Side-chain changes in a minibinder for a PadR regulator

The starting design is a 90-residue helical minibinder that rests mainly its third and fourth helices against the target, a PadR N-terminal domain-containing transcription regulator from Eubacteriales.

Target sequence: MRAQNNFKKGAVEMLLLHLLKEKGDCYGYQMSQLIKNISAGYLIIPEGSMYPALYKLIEKGYITDYKKQVGKRMVRVYYHIEAAGEERLSGLIQEYYETNKKIEKILEFDFCNENAEDEEKEYE

Starting binder: GEESPEEILRKIIEIAKKIAEKIESGEKKLSEETEEALREIGRLLEEYNKSFGVISDELLDVAKELAKDFNKDVIEFFIKRLEEALKALQ

Backbone model:
């Protein structure tokens, strides 16, 4: 079962920027395969979601692209992370971990004591 | 005669824009008409590649995935890259 589009979108931006920072310049198919292989097939980002996300990152100035001829009739589009993209990535990573910490607090919250207190007040 | 690369790209863009209009008007499932339009885009891309040469790996990837990942963002990306390719020919 794959992640929902909203969660997937937020993670997609972060993962793409991460690959471009740590792996270096990549082409689109390469990034999609790296995410799939590193996650042992658990995370699959379809090219149809990935390419629009990459284009939005270009529009925001976080990455640039360039073309390289790789065959007689093929050019490959590579992506490169810019300084603004590295700053964005740092913020996304911090937000990701902080959000997970807050979610864990909600999942671990003990509602039993709260309910017991409310029942005592009602009987008095 | 033979169509120019510019003429072929304009045809693909026109078809892709009509598909985008259908999505914008509320089409959520791939209709038979939209499937036929996607097949025509595929034929035109093949003709372009045969006749004129260098096509980006992105356009090929997206064309293969349009039926699988059919949504507004994908078709808009496709159109934008096609328009960039058309501008590069001018």
């Amino acid at each position: 079962m794959r992640a929902q589009n909203n969660f997937k979108k937020g993670a997609v931006e972060m993962l793409l920027l991460h690959l471009l920072k740590e792996k270096g310049d990549c082409y689109g198919y390469q990034m999609s395969q790296l995410i799939k292989n590193i996650s042992a097939g658990y995370l699959i980002i379809p090219e149809g979601s990935m390419y629009p996300a990459l284009y939005k990152l270009i529009e925001k100035g976080y990455i640039t692209d360039y073309k390289k001829q790789v065959g007689k009739r093929m050019v490959r589009v590579y992506y490169h992370i810019e300084a603004a993209g590295e700053e964005r990535l740092s913020g996304l990573i911090q937000e990701y971990y902080e959000t997970n910490k807050k979610i864990e607090k909600i999942l671990e919250f003990d509602f039993c004591n709260e309910n017991a207190e409310d029942e005592e007040k009602e009987y008095e | 005669g033979e169509e120019s690369p510019e003429e072929i790209l304009r045809k693909i863009i026109e078809i892709a824009k009509k598909i985008a209009e259908k999505i914008e008007s509320g089409e959520k499932k791939l209709s038979e008409e939209t499937e036929e339009a996607l097949r025509e885009i595929g034929r035109l891309l093949e003709e372009y590649n045969k006749s004129f040469g260098v096509i980006s790996d992105e356009l090929l990837d997206v064309a293969k995935e349009l039926a699988k990942d059919f949504n507004k963002d994908v078709i808009e990306f496709f159109i934008k890259r096609l328009e960039e390719a058309l501008k590069a020919l001018q």

Every structure and binding effect described here is computed, and none is measured.

The binder's third helix runs from a target strand, at M74 to V77, across to a target helix bearing E47 and Y51. Its fourth helix lies along the target's G48, Y51, P52 and Y55, and forms salt bridges from binder K80 and R81 to target E59 and D65, respectively. Each round alters the incumbent, the best design so far, and is judged against it.

What happens with D57W+D69Y? The design is predicted to bind far worse. Binder D57 had hydrogen-bonded to the target's backbone at V75 and V77, and binder D69 to the backbone at G48. The variant has no reliable pose. Large rings may fit these polar sites poorly, but neither change can be blamed alone.

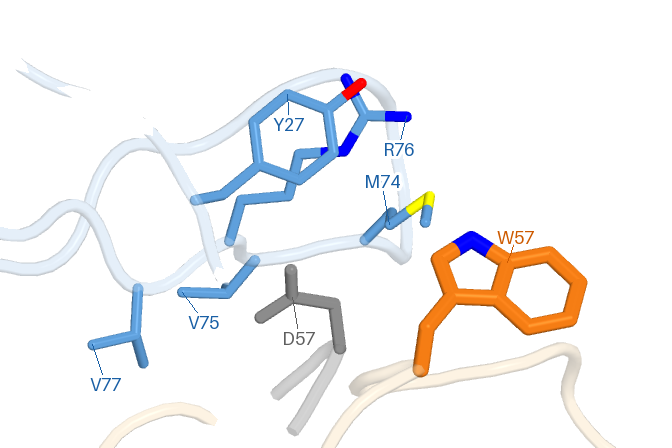
D57W near target M74, V75, R76 and V77, with the old side chain gray, the new one orange and target residues blue. In every panel, a dashed line is a polar contact in that particular model; the text follows the consensus of the predictions, so the two can differ.

How does E65S fare? The predicted effect is large and positive, making this the new incumbent. Binder E65, on the third helix, held its negative charge close to the target's E47. Serine still touches E47 but is small and neutral, so the gain probably comes from relieving repulsion.

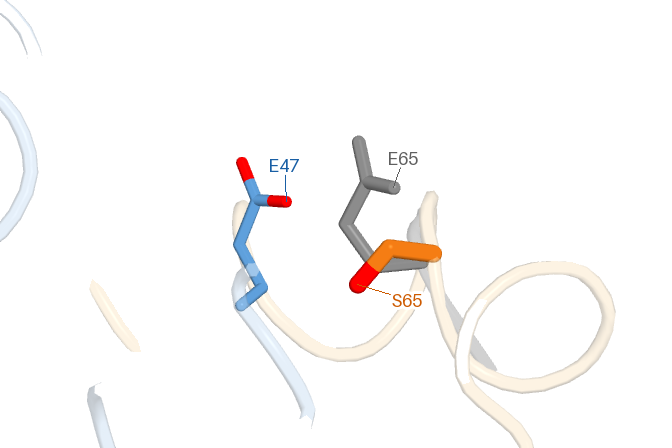
E65S beside target E47.

What about E58L+E84D? The predicted effect is strongly negative. Binder E58 lay against target Y51 and V77 and hydrogen-bonded to Y79, while binder E84 hydrogen-bonded to target Y55. Leucine's side chain cannot form such a bond and aspartate has less reach, though without a dependable pose either explanation is tentative.

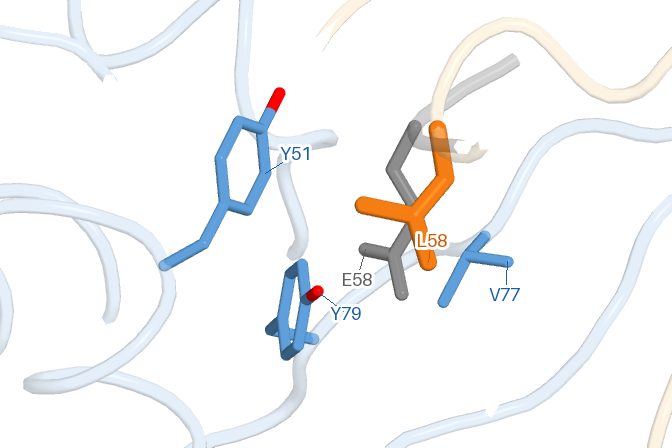
E58L among target Y51, V77 and Y79.

Does D57E make a difference? Predicted binding is about the same, so the incumbent stays. Glutamate keeps the aspartate's backbone hydrogen bond to target V75 and its salt bridge to R76, losing the bond to V77 but touching M74. Either acid seems acceptable here.

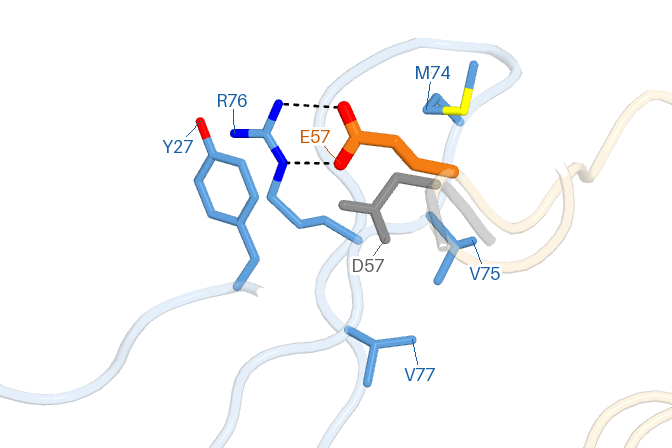
D57E alongside target M74, V75, R76 and V77.

What does F77Y do? This variant is predicted to bind much worse. On the binder's fourth helix, either ring rests against target Y51 and Y55, but with tyrosine, binder R81 loses its hydrogen bond to target Y79. The added hydroxyl may disturb a closely fitted aromatic patch.

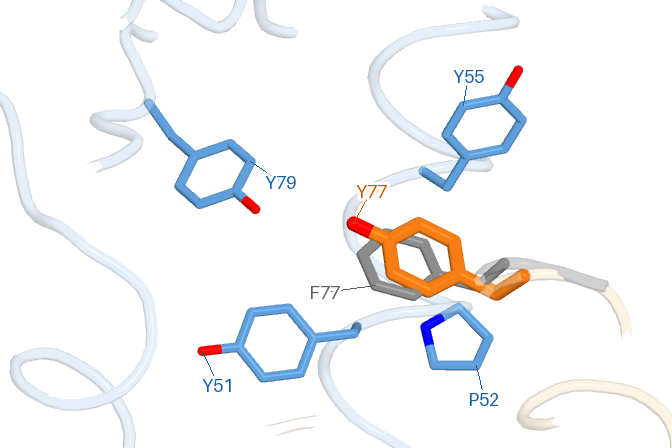
F77Y with target Y51, P52, Y55 and Y79.

And D73N? The predicted effect is negative. Binder D73, also on the fourth helix, touches target P52, and asparagine does too. A charge is removed with little change in shape, but the contacts do not show why that matters.

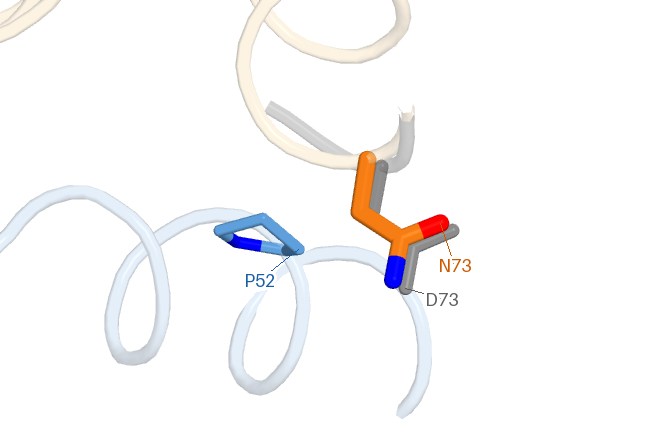
D73N next to target P52.

How does D73F compare with the incumbent? It is predicted to bind worse. Phenylalanine meets the same target P52 as aspartate and finds no new partner. Both neutral replacements fall short, which hints that the charge is useful.

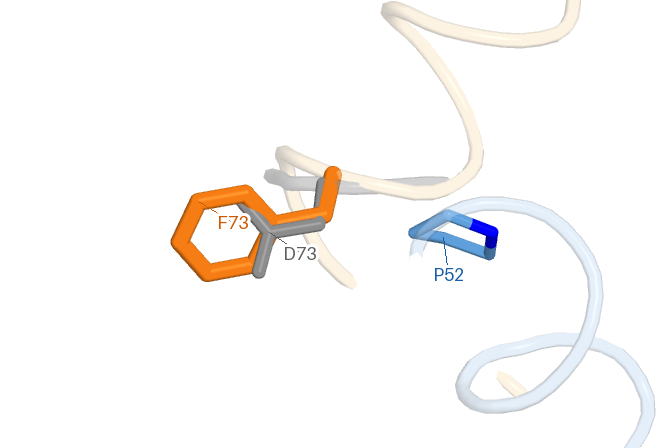
D73F next to target P52.

What comes of D57P? The predicted effect is large and negative. Binder D57 pairs its backbone with that of target V75, whereas proline lacks an amide hydrogen and restricts the backbone's shape. That could break the pairing, and the charge facing target R76 goes too. No trustworthy pose emerges.

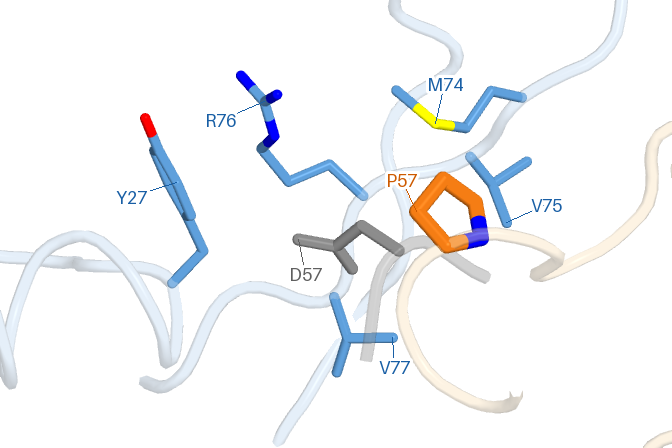
D57P laid onto the earlier design's pose, near target V75, R76 and V77.

Where does E58K lead? The design is predicted to bind far worse and cannot be placed with confidence. Lysine reverses the charge and cannot accept a hydrogen bond from target Y79 as glutamate can. A long side chain beside target Y51 and V77 is apparently not enough.

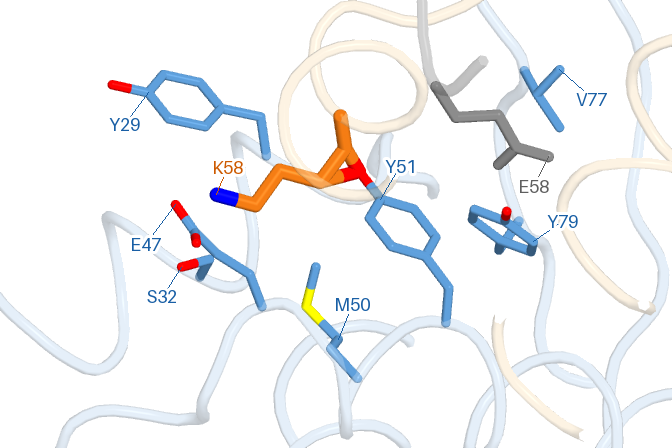
E58K amid target residues including E47, Y51, V77 and Y79.

What is the effect of F77E? In the prediction, it is strongly negative. The binder gives up the ring that lay against target Y51 and Y55, and its position becomes uncertain. Burying a carboxylate is costly, which probably makes glutamate a poor match for this patch.

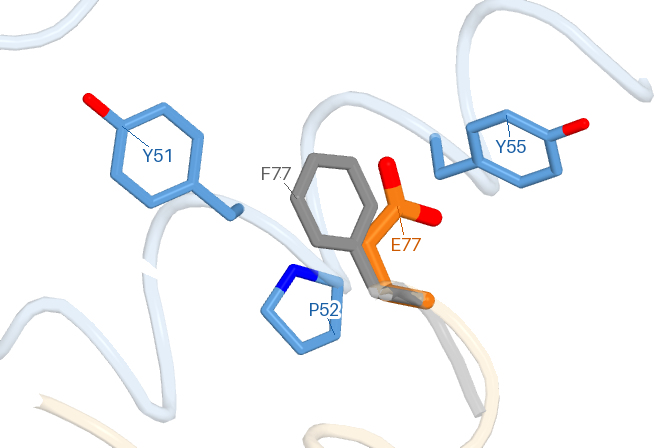
F77E laid onto the earlier design's pose, with target Y51, P52 and Y55.

How about D57G? It is predicted to bind worse. The backbone hydrogen bond to target V75 survives, but the salt bridge to R76 and the bond to V77 disappear. This suggests that the acidic side chain contributes something beyond the backbone pairing.

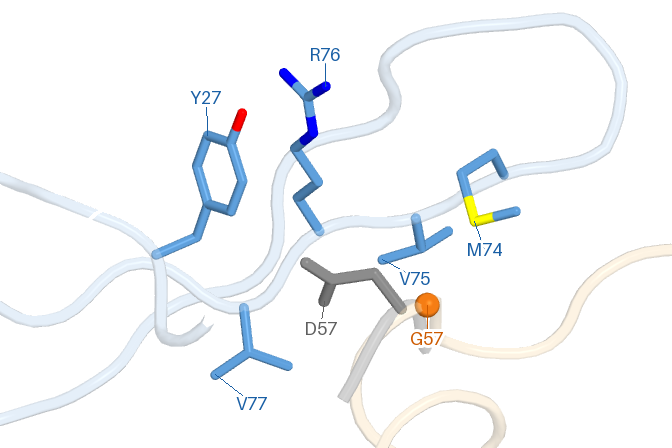
D57G beside target V75, R76 and V77.

What follows from G53E+N71L? The predicted effect is sharply negative. These binder loop residues only grazed the target, G53 at R73 and N71 at G48, so the contacts explain little, and the variant has no convincing pose. Glycine and asparagine both suit unusual backbone angles, so either change might distort a turn.

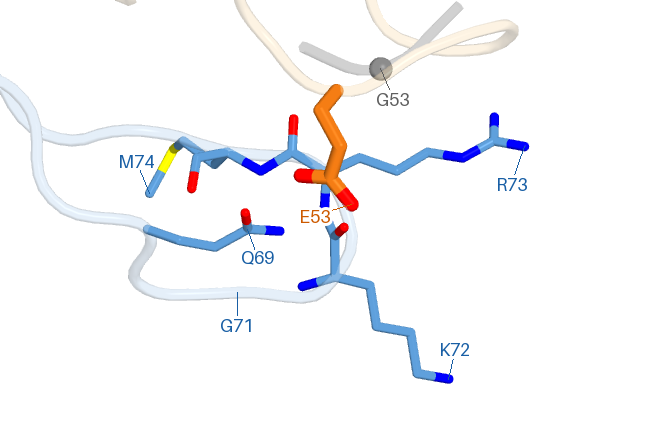
G53E laid onto the earlier design's pose, near target K72, R73 and M74.

How does E58L+E84V turn out? This pair is predicted to bind much worse. Neither hydrophobic side chain can replace the glutamates' hydrogen bonds to target Y79 and Y55. That is a plausible cause, but the pose is unreliable and the round does not separate the changes.

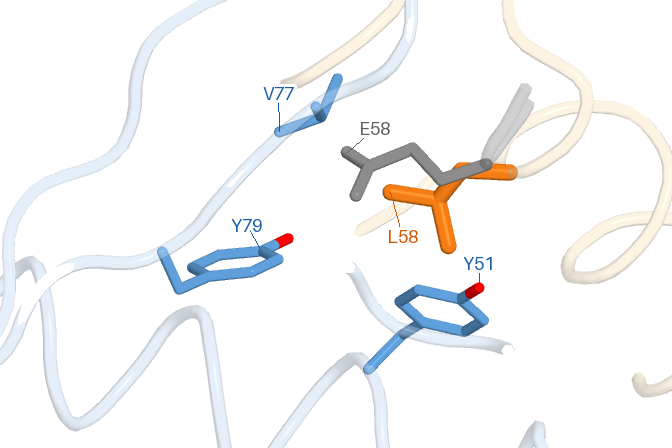
E58L laid onto the earlier design's pose, with target Y51, V77 and Y79.

What does S56D+D57S bring? The predicted effect is negative, and large. Binder S56 lightly brushed target V75 and V77, while D57 held the salt bridge to target R76. Moving the acid back into the loop may misplace it, though there is no firm pose to confirm this.

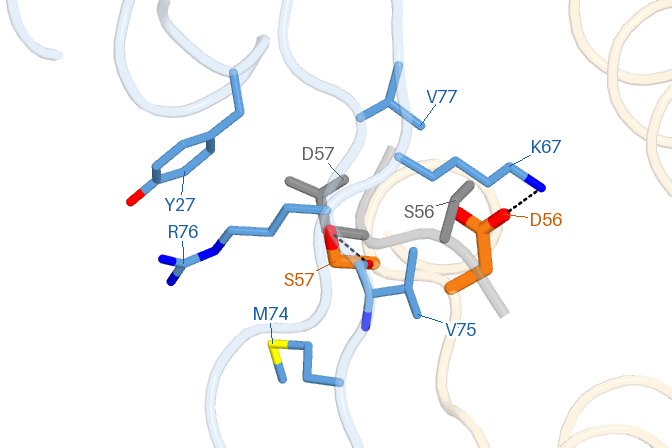
S56D+D57S near target K67, V75, R76 and V77.

What if the change is E84R? The binder is predicted to bind far worse. Its glutamate hydrogen-bonded to target Y55, whereas arginine makes no lasting contact with the target. Nearby binder R81 also loses its contact with target Y55 and its bond to Y79, perhaps displaced by the new positive charge.

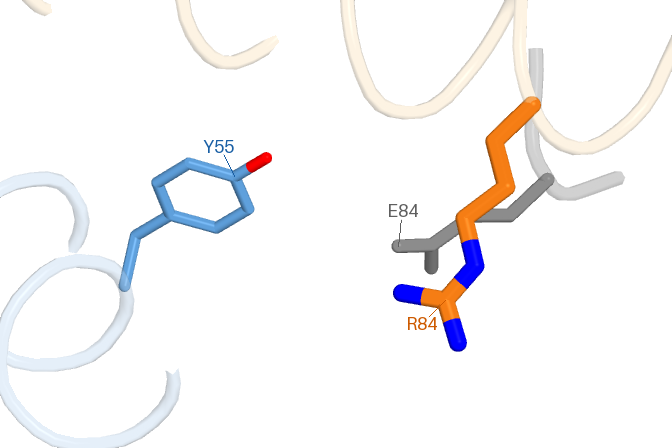
E84R beside target Y55.

And E84M? The predicted effect is again strongly negative, with no dependable pose. Methionine is long and uncharged, but a poor hydrogen-bond partner for target Y55. Taken with arginine, it points to a need for the glutamate's own chemistry.

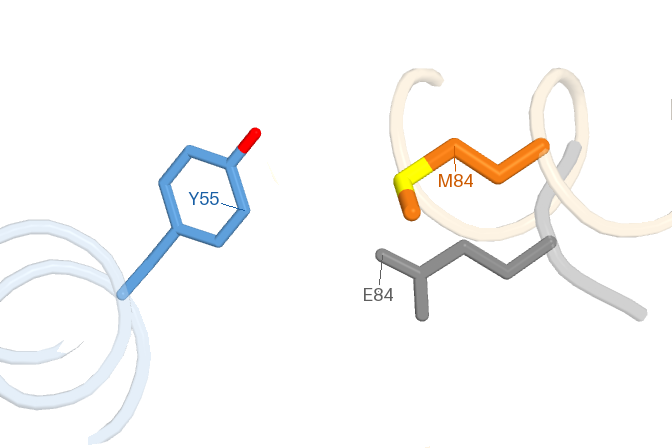
E84M beside target Y55.

What happens with S51R+V54G? The design is predicted to bind better, and both changes join E65S in the incumbent. Binder position 51 only skims target R73, before and after. In the adjoining binder loop, V54 made glancing contact with target R73 and V75, while G54 forms a backbone hydrogen bond with R73. Glycine's flexibility may allow that approach, but neither change is tested alone.

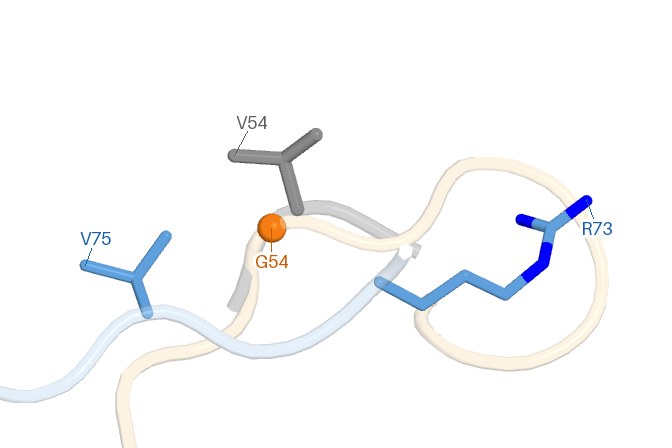
V54G with target R73 and V75.

How does F77W fare? The predicted effect is roughly neutral, and phenylalanine stays. Tryptophan covers the same target Y51, P52 and Y55, while binder G54, D57 and D61 lose hydrogen bonds. The patch seems to tolerate a larger ring without rewarding it, so size alone is unlikely to explain the tyrosine result.

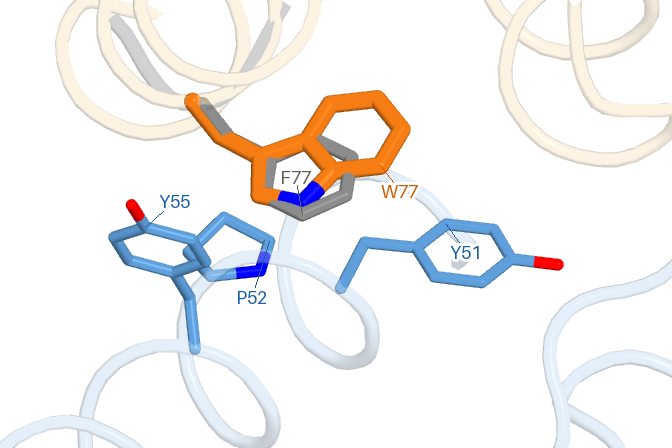
F77W against target Y51, P52 and Y55.

What does V74F do? The predicted effect is positive, and the change is kept. On the binder's fourth helix, valine reached only target G48, whereas phenylalanine spreads across E47, G48 and Y51. Glycine leaves an open spot on a helix that a flat ring can cover. That broader contact may outweigh the hydrogen bonds lost from binder G54, D57 and D61 to target R73, V77 and Y51, respectively.

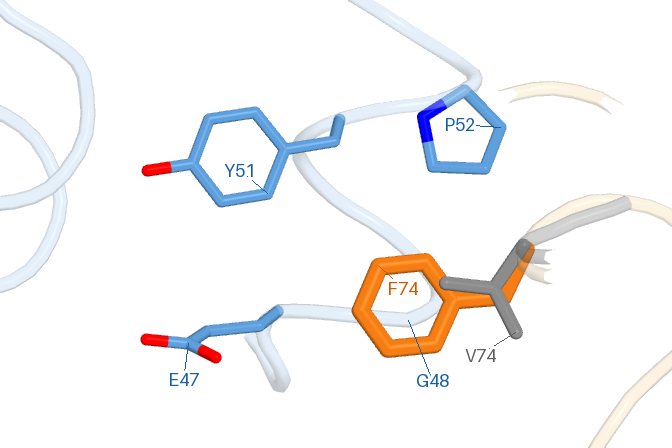
V74F against target E47, G48, Y51 and P52.

The best design of the series carries S51R+V54G+E65S+V74F. It is predicted to bind far better than the start, with a confidently modelled interface.

Final binder: GEESPEEILRKIIEIAKKIAEKIESGEKKLSEETEEALREIGRLLEEYNKRFGGISDELLDVAKSLAKDFNKDFIEFFIKRLEEALKALQ

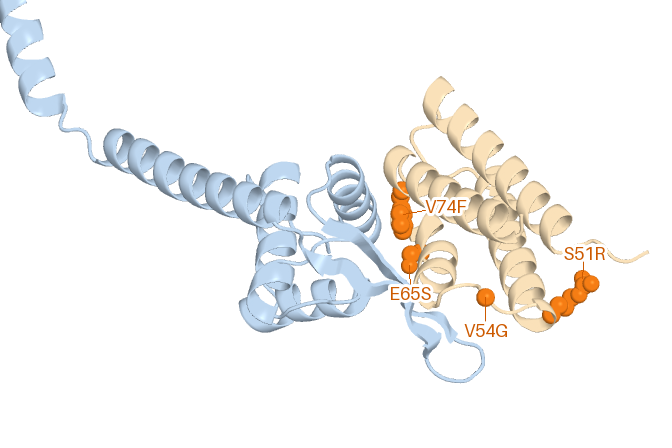
The final complex, with the target pale blue, the binder pale orange and side chains that differ from the start as orange spheres.

For this target, the predictions favor an aromatic center flanked by well-placed acids. Phenylalanines at binder positions 74 and 77 cover the target helix from E47 to Y55. Tryptophan is tolerated at 77, but tyrosine and glutamate are not. Binder position 57 does best with aspartate or glutamate, pairing with the backbone of target V75 and the charge of R76. Glutamates at binder 58 and 84 supply hydrogen bonds to target Y79 and Y55, and aspartate is preferred at binder 73. The salt bridges from binder K80 and R81 persist, though no round tests them.

The predictions also favor a small neutral residue at binder 65, facing target E47, and arginine at binder 51 together with glycine at 54. On the binder, they argue against glutamate at 65, proline or glycine at 57, and positive or hydrophobic replacements for the glutamates that meet the target's tyrosines.